# Fitting an antibody to an acidic helical surface

An aspartate near the end of a helix was this site's most distinctive residue: in the starting model, lysines from both antibody chains reached toward it. It belonged to the target, a contact-dependent growth inhibition system immunity protein from Saccharibacter floricola.

Target sequence: MSKKFEEMKEFLDVYFCMDYDLFGENVDEIVKCYVYDAEENDIFRLSNELHTYLNDNSDDKNDILFNSIFDIHYCYKNYYINSGEFLRNVLGKLIFYRDQRLQEEVDAKKT

Starting antibody Fv: VH: QVQLVESGGGVVQPGRSLRLSCAASGFAFSLYGMHWVRQAPGKGLEWVAVISYDGSNKYYADSVKGRFTISRDNSKNTLYLQMNSLRAEDTAVYYCARSGFRGDSPGSAFKIWGQGTMVTVSS VL: DIQMTQSPSTLSASVGDRVTITCRASQSIKIFLAWYQQKPGKAPKLLIYKAKIRHSGVPLRFSGSGSGTEFTLTISSLQPDDFATYYCQQYFSGYTFGQGTKVEIK

Structure prediction before any mutation:
């Protein structure tokens, strides 16, 4: 198996595992939990991998490829048309919560 | 660069007190939970105490409860450990460690560590 | 009170070997397990958290696995920089370290 997308494999295997409800009920809550536990460089590398994967596999219908690479227990098809829409939502939430956390850090240094 | 620097270690007699400090730099200290972890000479690691980012929650190992007090001054980016009624078994290198963003107990591994300060309790 | 037991206590290996260290919890800790590396005279360094996630800057040869009560740290090809003592640590309920595993050069 290729060593490509190792950050994505680790993230999905842990945060979207059978016990994903430890981290939240939906993608928004789960990603927030990840961002609060991760370091900025980890969030950056994960975001870059997601971006690369989505660009290389821009066909949103390519669930077969996604499920051949990743072992995910969260049933994203209950809420998203396909893996592409799921991952775009994940990426959007990662950027949102990373930016929010960075702003909190800037604000805290001012006080 | 993120840095934690412990100080205040030394040689003290049993029953006496000592206060350790941990100076933080390179990150927004007031947003992170903080821990003390110790290691007796030639021995493994032992968690000592945790304090939440805002100081509102504090937890201690049973071995130090009632004798040690963790505290923080977010305006000075400094973590403290007040150690009272010291015993020979408290002899160790004391590390401060940073856990996760807005962390308190429980929930995060120890991602950043200081270099440690040595405390020796002997008569 | 969750007890953490590592095995082996000491392990001799050569550069290039695949090394496996096991950590057992006295009760389920779900995935809330960390692995640390410590060299003599130095502070510990986080390798793996949440059982499987490599911390920033940790080489790909380090991997973690397990959940519940049984956990494994694997070094796929041991390098000279990897001779150290390794500690597991649960953070599900309180904070408890294993006793450590010393990885020595053969």
């Amino acid at each position: 198996m290729s060593k490509k997308f190792e950050e994505m494999k680790e993230f999905l295997d842990v945060y979207f595992c059978m016990d994903y409800d430890l981290f939240g009920e939906n993608v928004d809550e789960i990603v927030k939990c990840y961002v609060y536990d991760a370091e900025e460089n980890d969030i950056f590398r994960l975001s870059n991998e997601l971006h690369t994967y989505l660009n290389d596999n821009s066909d949103d219908k390519n669930d077969i490829l996604f499920n051949s690479i990743f072992d995910i227990h969260y049933c994203y098809k209950n809420y998203y048309i396909n893996s592409g829409e799921f991952l775009r939502n994940v990426l959007g939430k990662l950027i949102f919560y990373r930016d929010q956390r960075l702003q909190e850090e800037v604000d805290a240094k001012k006080t | 660069q993120v840095q934690l620097v412990e100080s205040g270690g030394g040689v003290v007699q049993p029953g006496r007190s000592l206060r350790l400090s941990c100076a933080a730099s390179g990150f927004a200290f007031s947003l992170y939970g903080m821990h003390w972890v110790r290691q007796a000479p030639g021995k493994g690691l032992e968690w000592v105490a945790v304090i939440s980012y805002d100081g509102s929650n504090k937890y201690y190992a049973d071995s130090v409860k009632g004798r040690f007090t963790i505290s923080r001054d977010n305006s000075k980016n400094t973590l403290y450990l007040q150690m009272n009624s010291l015993r020979a078994e408290d002899t160790a290198v004391y590390y401060c460690a940073r856990s996760g963003f807005r962390g308190d107990s429980p929930g995060s591994a120890f991602k950043i560590w200081g270099q440690g300060t040595m405390v020796t309790v002997s008569s | 009170d969750i007890q953490m037991t590592q095995s082996p206590s000491t392990l001799s290996a050569s550069v290039g070997d695949r090394v496996t260290i096991t950590c057992r919890a006295s009760q389920s800790i779900k995935i809330f397990l960390a692995w640390y590396q410590q060299k003599p005279g130095k502070a510990p360094k986080l390798l793996i958290y949440k059982a499987k996630i490599r911390h920033s800057g940790v080489p790909l040869r380090f991997s973690g696995s397990g959940s519940g009560t049984e956990f494994t740290l694997t070094i796929s090809s041991l390098q000279p920089d990897d001779f150290a003592t390794y500690y597991c640590q649960q953070y599900f309920s309180g904070y408890t370290f294993g006793q450590g595993t010393k990885v020595e050069i053969k």

All structures and binding effects here were computed, not observed. HC and LC mark the antibody's heavy and light chains, and residues without a chain label belong to the target. Numbering runs sequentially along each chain.

## 1. HC Y32H and LC K50G

HC Tyr32 in CDR-H1 hydrogen-bonded to Arg101 and Glu105. LC Lys50 in CDR-L2 lay against Val14, Tyr15 and Phe23 and paired with Asp37. As a result of these mutations, predicted affinity was lost. The histidine only grazed Arg101, and the glycine Val14, so either set of missing interactions could have been responsible.

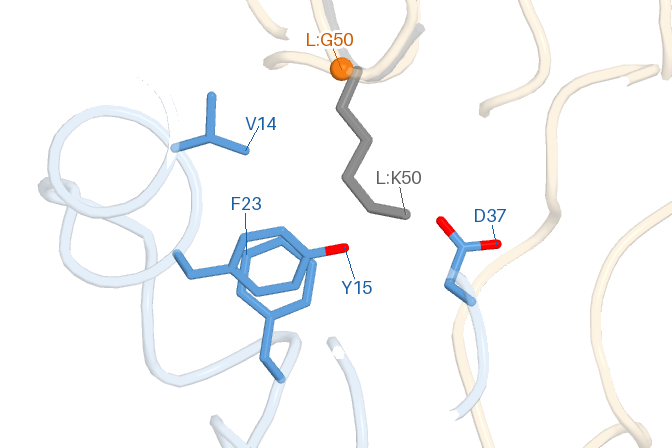
LC K50G beside Val14, Tyr15, Phe23 and Asp37, with the old side chain gray, the new residue orange and target residues blue. The close-ups each come from a single predicted structure, whose polar contacts are dashed; only those that persist from model to model count as bonds in the text.

## 2. HC F101Y

HC Phe101 in CDR-H3 made a backbone hydrogen bond with Tyr36 and packed against Tyr36, Arg101 and Glu104. I'd call this mutation neutral for predicted binding. Tyrosine kept most contacts and hydrogen-bonded to Glu104, perhaps gaining only enough to pay for displacing water.

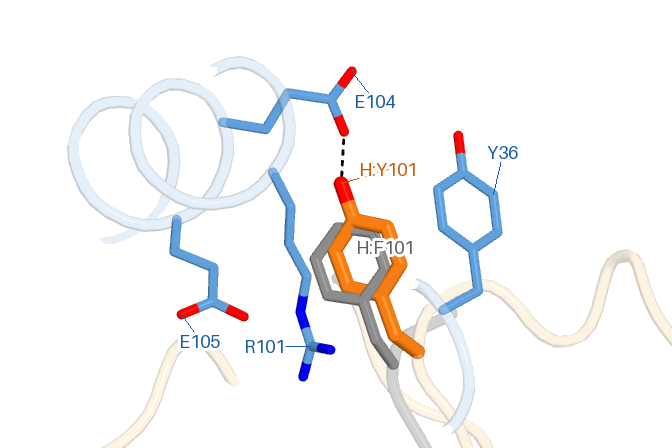
HC F101Y among Tyr36, Arg101, Glu104 and Glu105.

## 3. HC L31I and LC K52N

HC Leu31 in CDR-H1 rested on Glu104, Glu105 and Ala108, while LC Lys52 in CDR-L2 paired with Asp13 and touched Val14. If these mutations were made, binding would be expected to suffer badly. The mutant could not be placed reliably on the target, leaving lost charge or awkward branching as guesses.

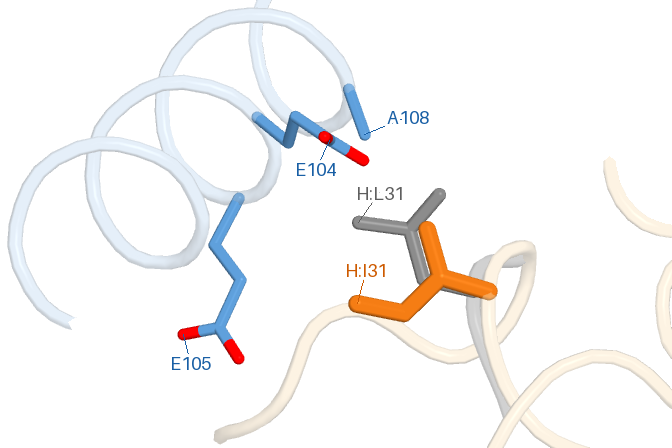
HC L31I laid onto the parent's pose near Glu104, Glu105 and Ala108.

## 4. HC R102F, LC Y49D and LC R54I

HC Arg102 in CDR-H3 touched Tyr36 and formed a salt bridge with Glu104, as LC Arg54 in CDR-L2 did with Glu10. Framework LC Tyr49 skimmed Asp37, Ala38 and Asp42. The affinity prediction: a steep decline from the parent sequence. Those salt bridges vanished and the new aspartate sat near Asp37, probably a poor trade on so acidic a surface.

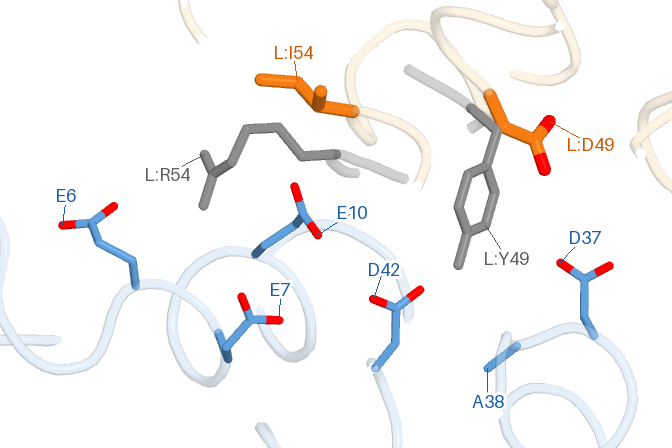
LC R54I and LC Y49D with Glu7, Glu10, Asp37 and Asp42.

## 5. LC H55D

LC His55 in CDR-L2 leaned on Glu39. As far as modelled binding went, the mutation was neutral. The aspartate lay near the like-charged Asp42, and HC Lys111 lost its salt bridge to Asp37. The contacts did not explain why this was tolerated.

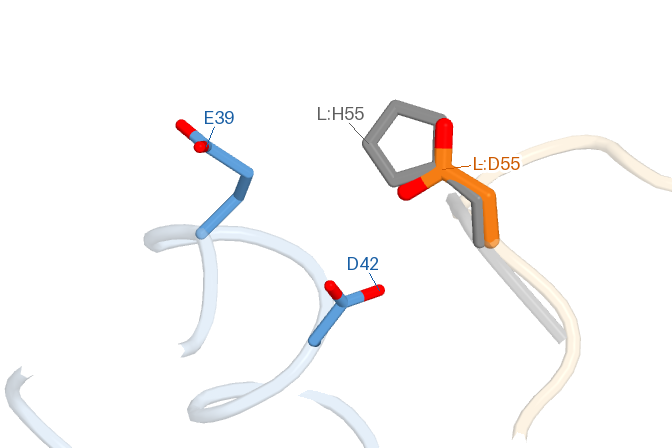
LC H55D near Glu39 and Asp42.

## 6. HC K111N

HC Lys111 in CDR-H3 engaged Asp37's backbone and charge and touched Glu39. With this mutation, computed affinity was neither gained nor lost. Asparagine hydrogen-bonded to Glu39 and LC Arg54 paired with Glu7, possibly offsetting losses at Asp37 and between LC Lys50 and Tyr15.

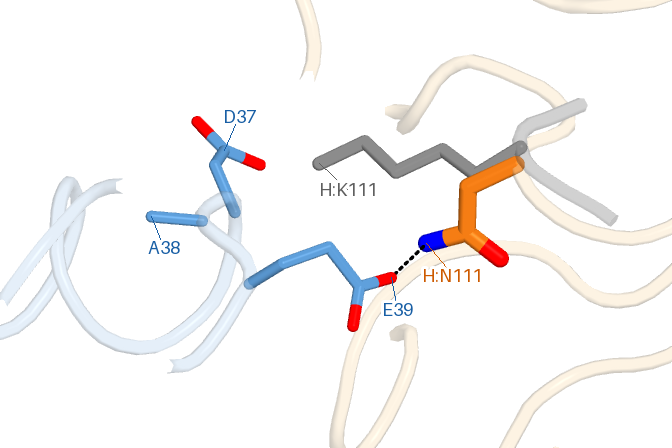
HC K111N beside Asp37, Ala38 and Glu39.

## 7. HC F101G

This mutation removed the CDR-H3 ring lying against Tyr36, Arg101 and Glu104. I'd call it a loser for predicted binding. Glycine's backbone bonded to Asp37, but the packing disappeared and HC Tyr32 lost its hydrogen bonds. The ring probably helped seat the neighbouring loop too.

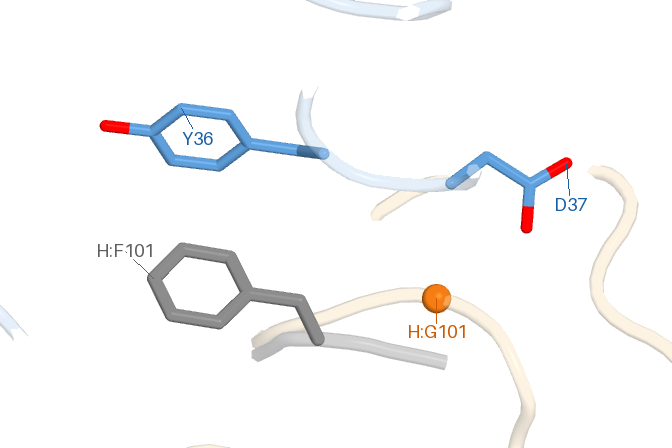
HC F101G near Tyr36 and Asp37, with the parent laid onto the mutant's pose.

## 8. HC P106Q

HC Pro106 in CDR-H3 had no lasting contact with the target. If this mutation were made, binding would be expected to improve, and the mutant became the parent sequence. Glutamine made no consistent contact either, so the interface offered no explanation. Removing proline may have relaxed the loop.

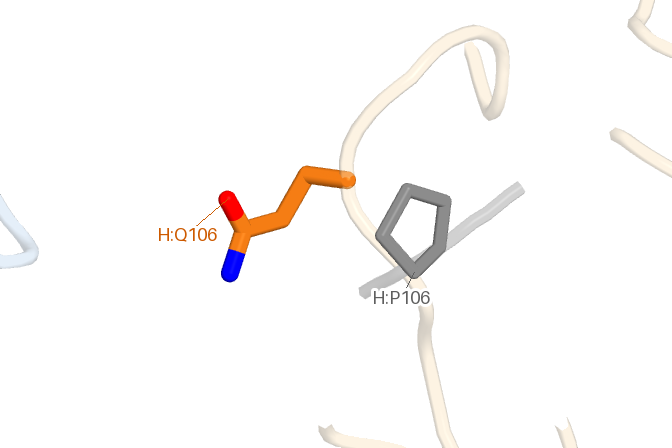
HC P106Q, with the earlier binder laid onto the mutant's pose and no target residue close enough to draw.

## 9. HC R98K

HC Arg98, at the base of CDR-H3, formed a salt bridge with Glu39. The affinity prediction: no real departure from the parent sequence. Lysine kept the bridge despite some lost packing nearby, suggesting that either positive side chain served.

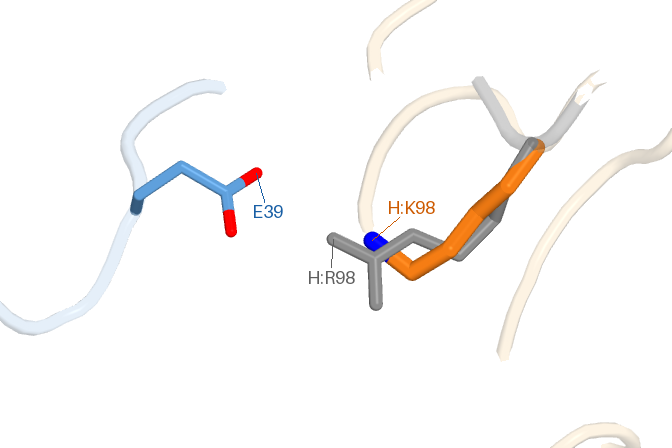
HC R98K beside Glu39.

## 10. LC I53F

LC Ile53 in CDR-L2 nestled against Glu10, Val14 and Tyr15. For modelled binding, this mutation was detrimental. Phenylalanine kept Val14 and Tyr15 and reached Phe11 and Tyr34, but LC Arg54 lost its packing and backbone hydrogen bond with Glu10. The bulkier ring probably displaced its neighbour.

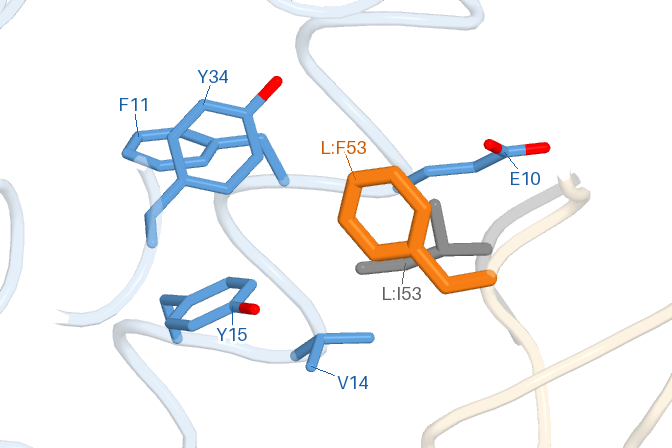
LC I53F among Glu10, Phe11, Val14, Tyr15 and Tyr34.

## 11. HC A28R, HC R98N and HC K111Y

HC Ala28 in CDR-H1 touched Glu105, while in CDR-H3, HC Arg98 paired with Glu39 and HC Lys111 with Asp37. As a result of these mutations, predicted affinity fell sharply. No trustworthy pose emerged, so the contacts could not single out a cause.

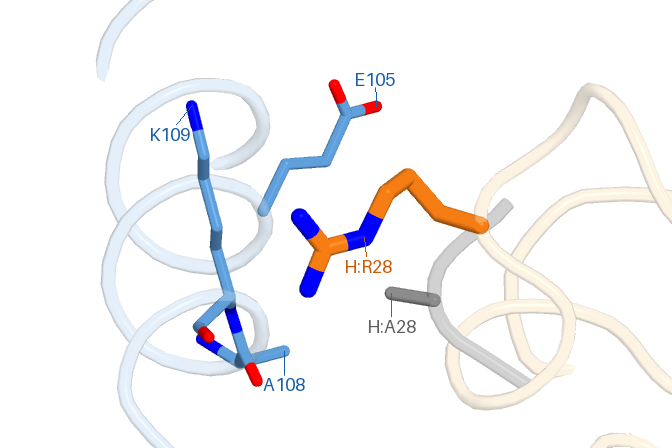
HC A28R near Glu105, Ala108 and Lys109.

## 12. HC L31P, HC Y32W and LC S56K

In CDR-H1, HC Leu31 and HC Tyr32 met the helix spanning Arg101 to Ala108. The backbone of LC Ser56 in CDR-L2 bonded to Asp42. I'd call this combination a heavy loser for predicted binding. Its placement on the target was uncertain; proline or the larger tryptophan might have distorted CDR-H1.

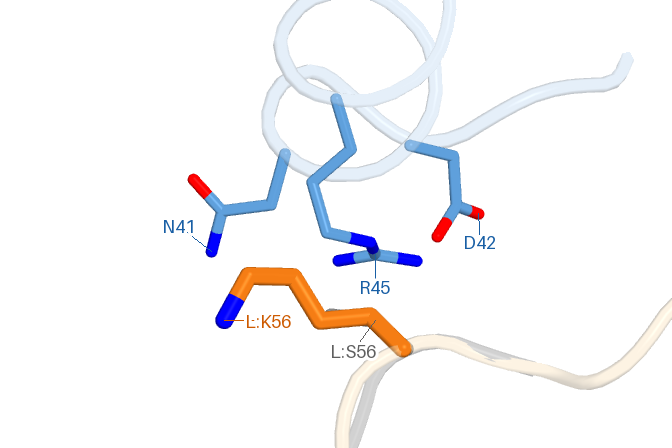
LC S56K laid onto the parent's pose near Asn41, Asp42 and Arg45.

## 13. HC K111Y and LC H55R

HC Lys111 held Asp37 and, like LC His55, touched Glu39. If these mutations were made, binding would be expected to strengthen, and both entered the parent sequence. Tyrosine gave up the salt bridge but kept the bond to Asp37's backbone and the Glu39 packing. Arginine only brushed Asp42, while LC Tyr49 gained a hydrogen bond to it and LC Ser56 met Asn41. Better seating along this stretch may have helped, though neither mutation could be credited alone.

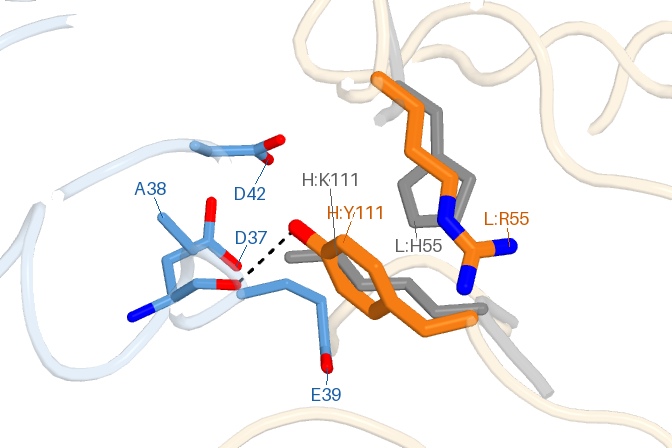
HC K111Y and LC H55R around Asp37, Ala38, Glu39 and Asp42.

## 14. HC G107S, LC K30Y and LC I31L

HC Gly107 in CDR-H3 had no stable target contact. In CDR-L1, LC Lys30 touched Leu22 and LC Ile31 touched Phe23. As far as computed binding went, the combination was beneficial, and it was carried forward. Serine grazed Asp37, tyrosine covered Leu22, and leucine reached Val14 and Cys17. A better hydrophobic fit may have outweighed losing the HC Arg98 salt bridge and LC Phe32's contact with Leu22.

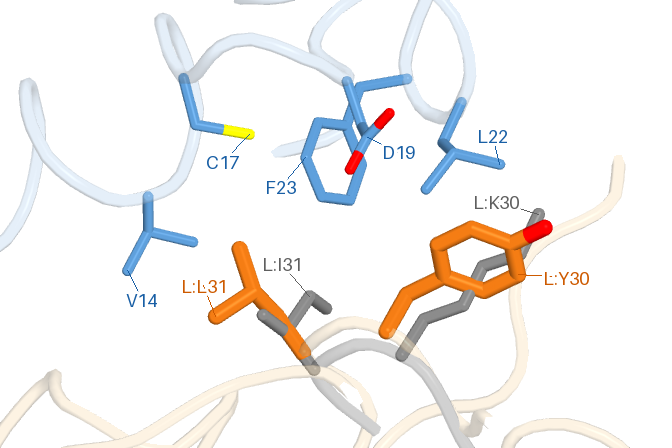
LC I31L and LC K30Y with Val14, Cys17, Leu22 and Phe23.

## 15. HC F101P, HC S108G and HC Y111K

Within CDR-H3, HC Phe101 gripped Tyr36, Arg101 and Glu104, HC Ser108 hydrogen-bonded to Asp37, and HC Tyr111 lay along Asp37 to Glu39. With these mutations, a great deal of predicted affinity was lost. Lysine restored its salt bridge to Asp37, but glycine let go of the target and proline kept only Tyr36 packing. Proline lacks both an aromatic ring and a backbone NH, which plausibly contributed.

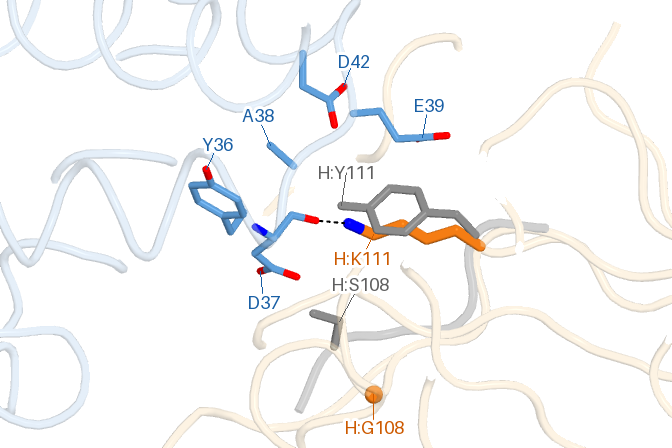
HC Y111K and HC S108G near Tyr36, Asp37, Ala38 and Glu39.

## The resulting design

Mutant 14 was the best overall, with far better predicted binding than the start and a confidently modelled interface. It carried HC P106Q, G107S and K111Y, plus LC K30Y, I31L and H55R. In its final model, HC Gln106 touched Cys33 and LC Arg55 paired with Glu39, contacts absent when those mutations first appeared.

Final sequence: VH: QVQLVESGGGVVQPGRSLRLSCAASGFAFSLYGMHWVRQAPGKGLEWVAVISYDGSNKYYADSVKGRFTISRDNSKNTLYLQMNSLRAEDTAVYYCARSGFRGDSQSSAFYIWGQGTMVTVSS VL: DIQMTQSPSTLSASVGDRVTITCRASQSIYLFLAWYQQKPGKAPKLLIYKAKIRRSGVPLRFSGSGSGTEFTLTISSLQPDDFATYYCQQYFSGYTFGQGTKVEIK

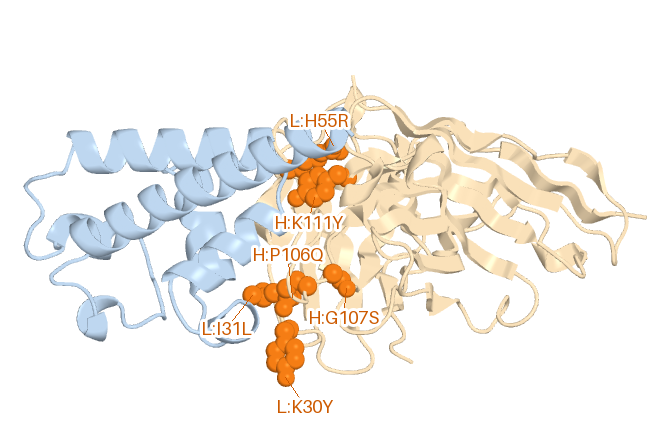
The final complex, with the target pale blue, the binder pale orange and side chains that differ from the start as orange spheres.

## What this target wants

On the heavy chain, the predictions favored an aromatic ring, phenylalanine or tyrosine, at HC 101 against Tyr36, and glutamine over proline at HC 106. HC Leu31, HC Tyr32 and HC Arg102 held the helix around Glu104, while HC Ser108 and HC Tyr111 hydrogen-bonded to Asp37.

On the light chain, they favored isoleucine over a bulky ring at LC 53, with LC Tyr30 and LC Leu31 covering the nearby hydrophobic patch. Positive side chains at LC 50, 52 and 54 met Asp37, Asp13 and Glu10, although these positions, like many others, changed only in combination. Not every salt bridge mattered equally: the one from HC 111 was dispensable.

The predictions argued against removing the HC 101 ring, and against combinations that stripped those light-chain charges, altered HC 31 or 32, or put proline at a contact position.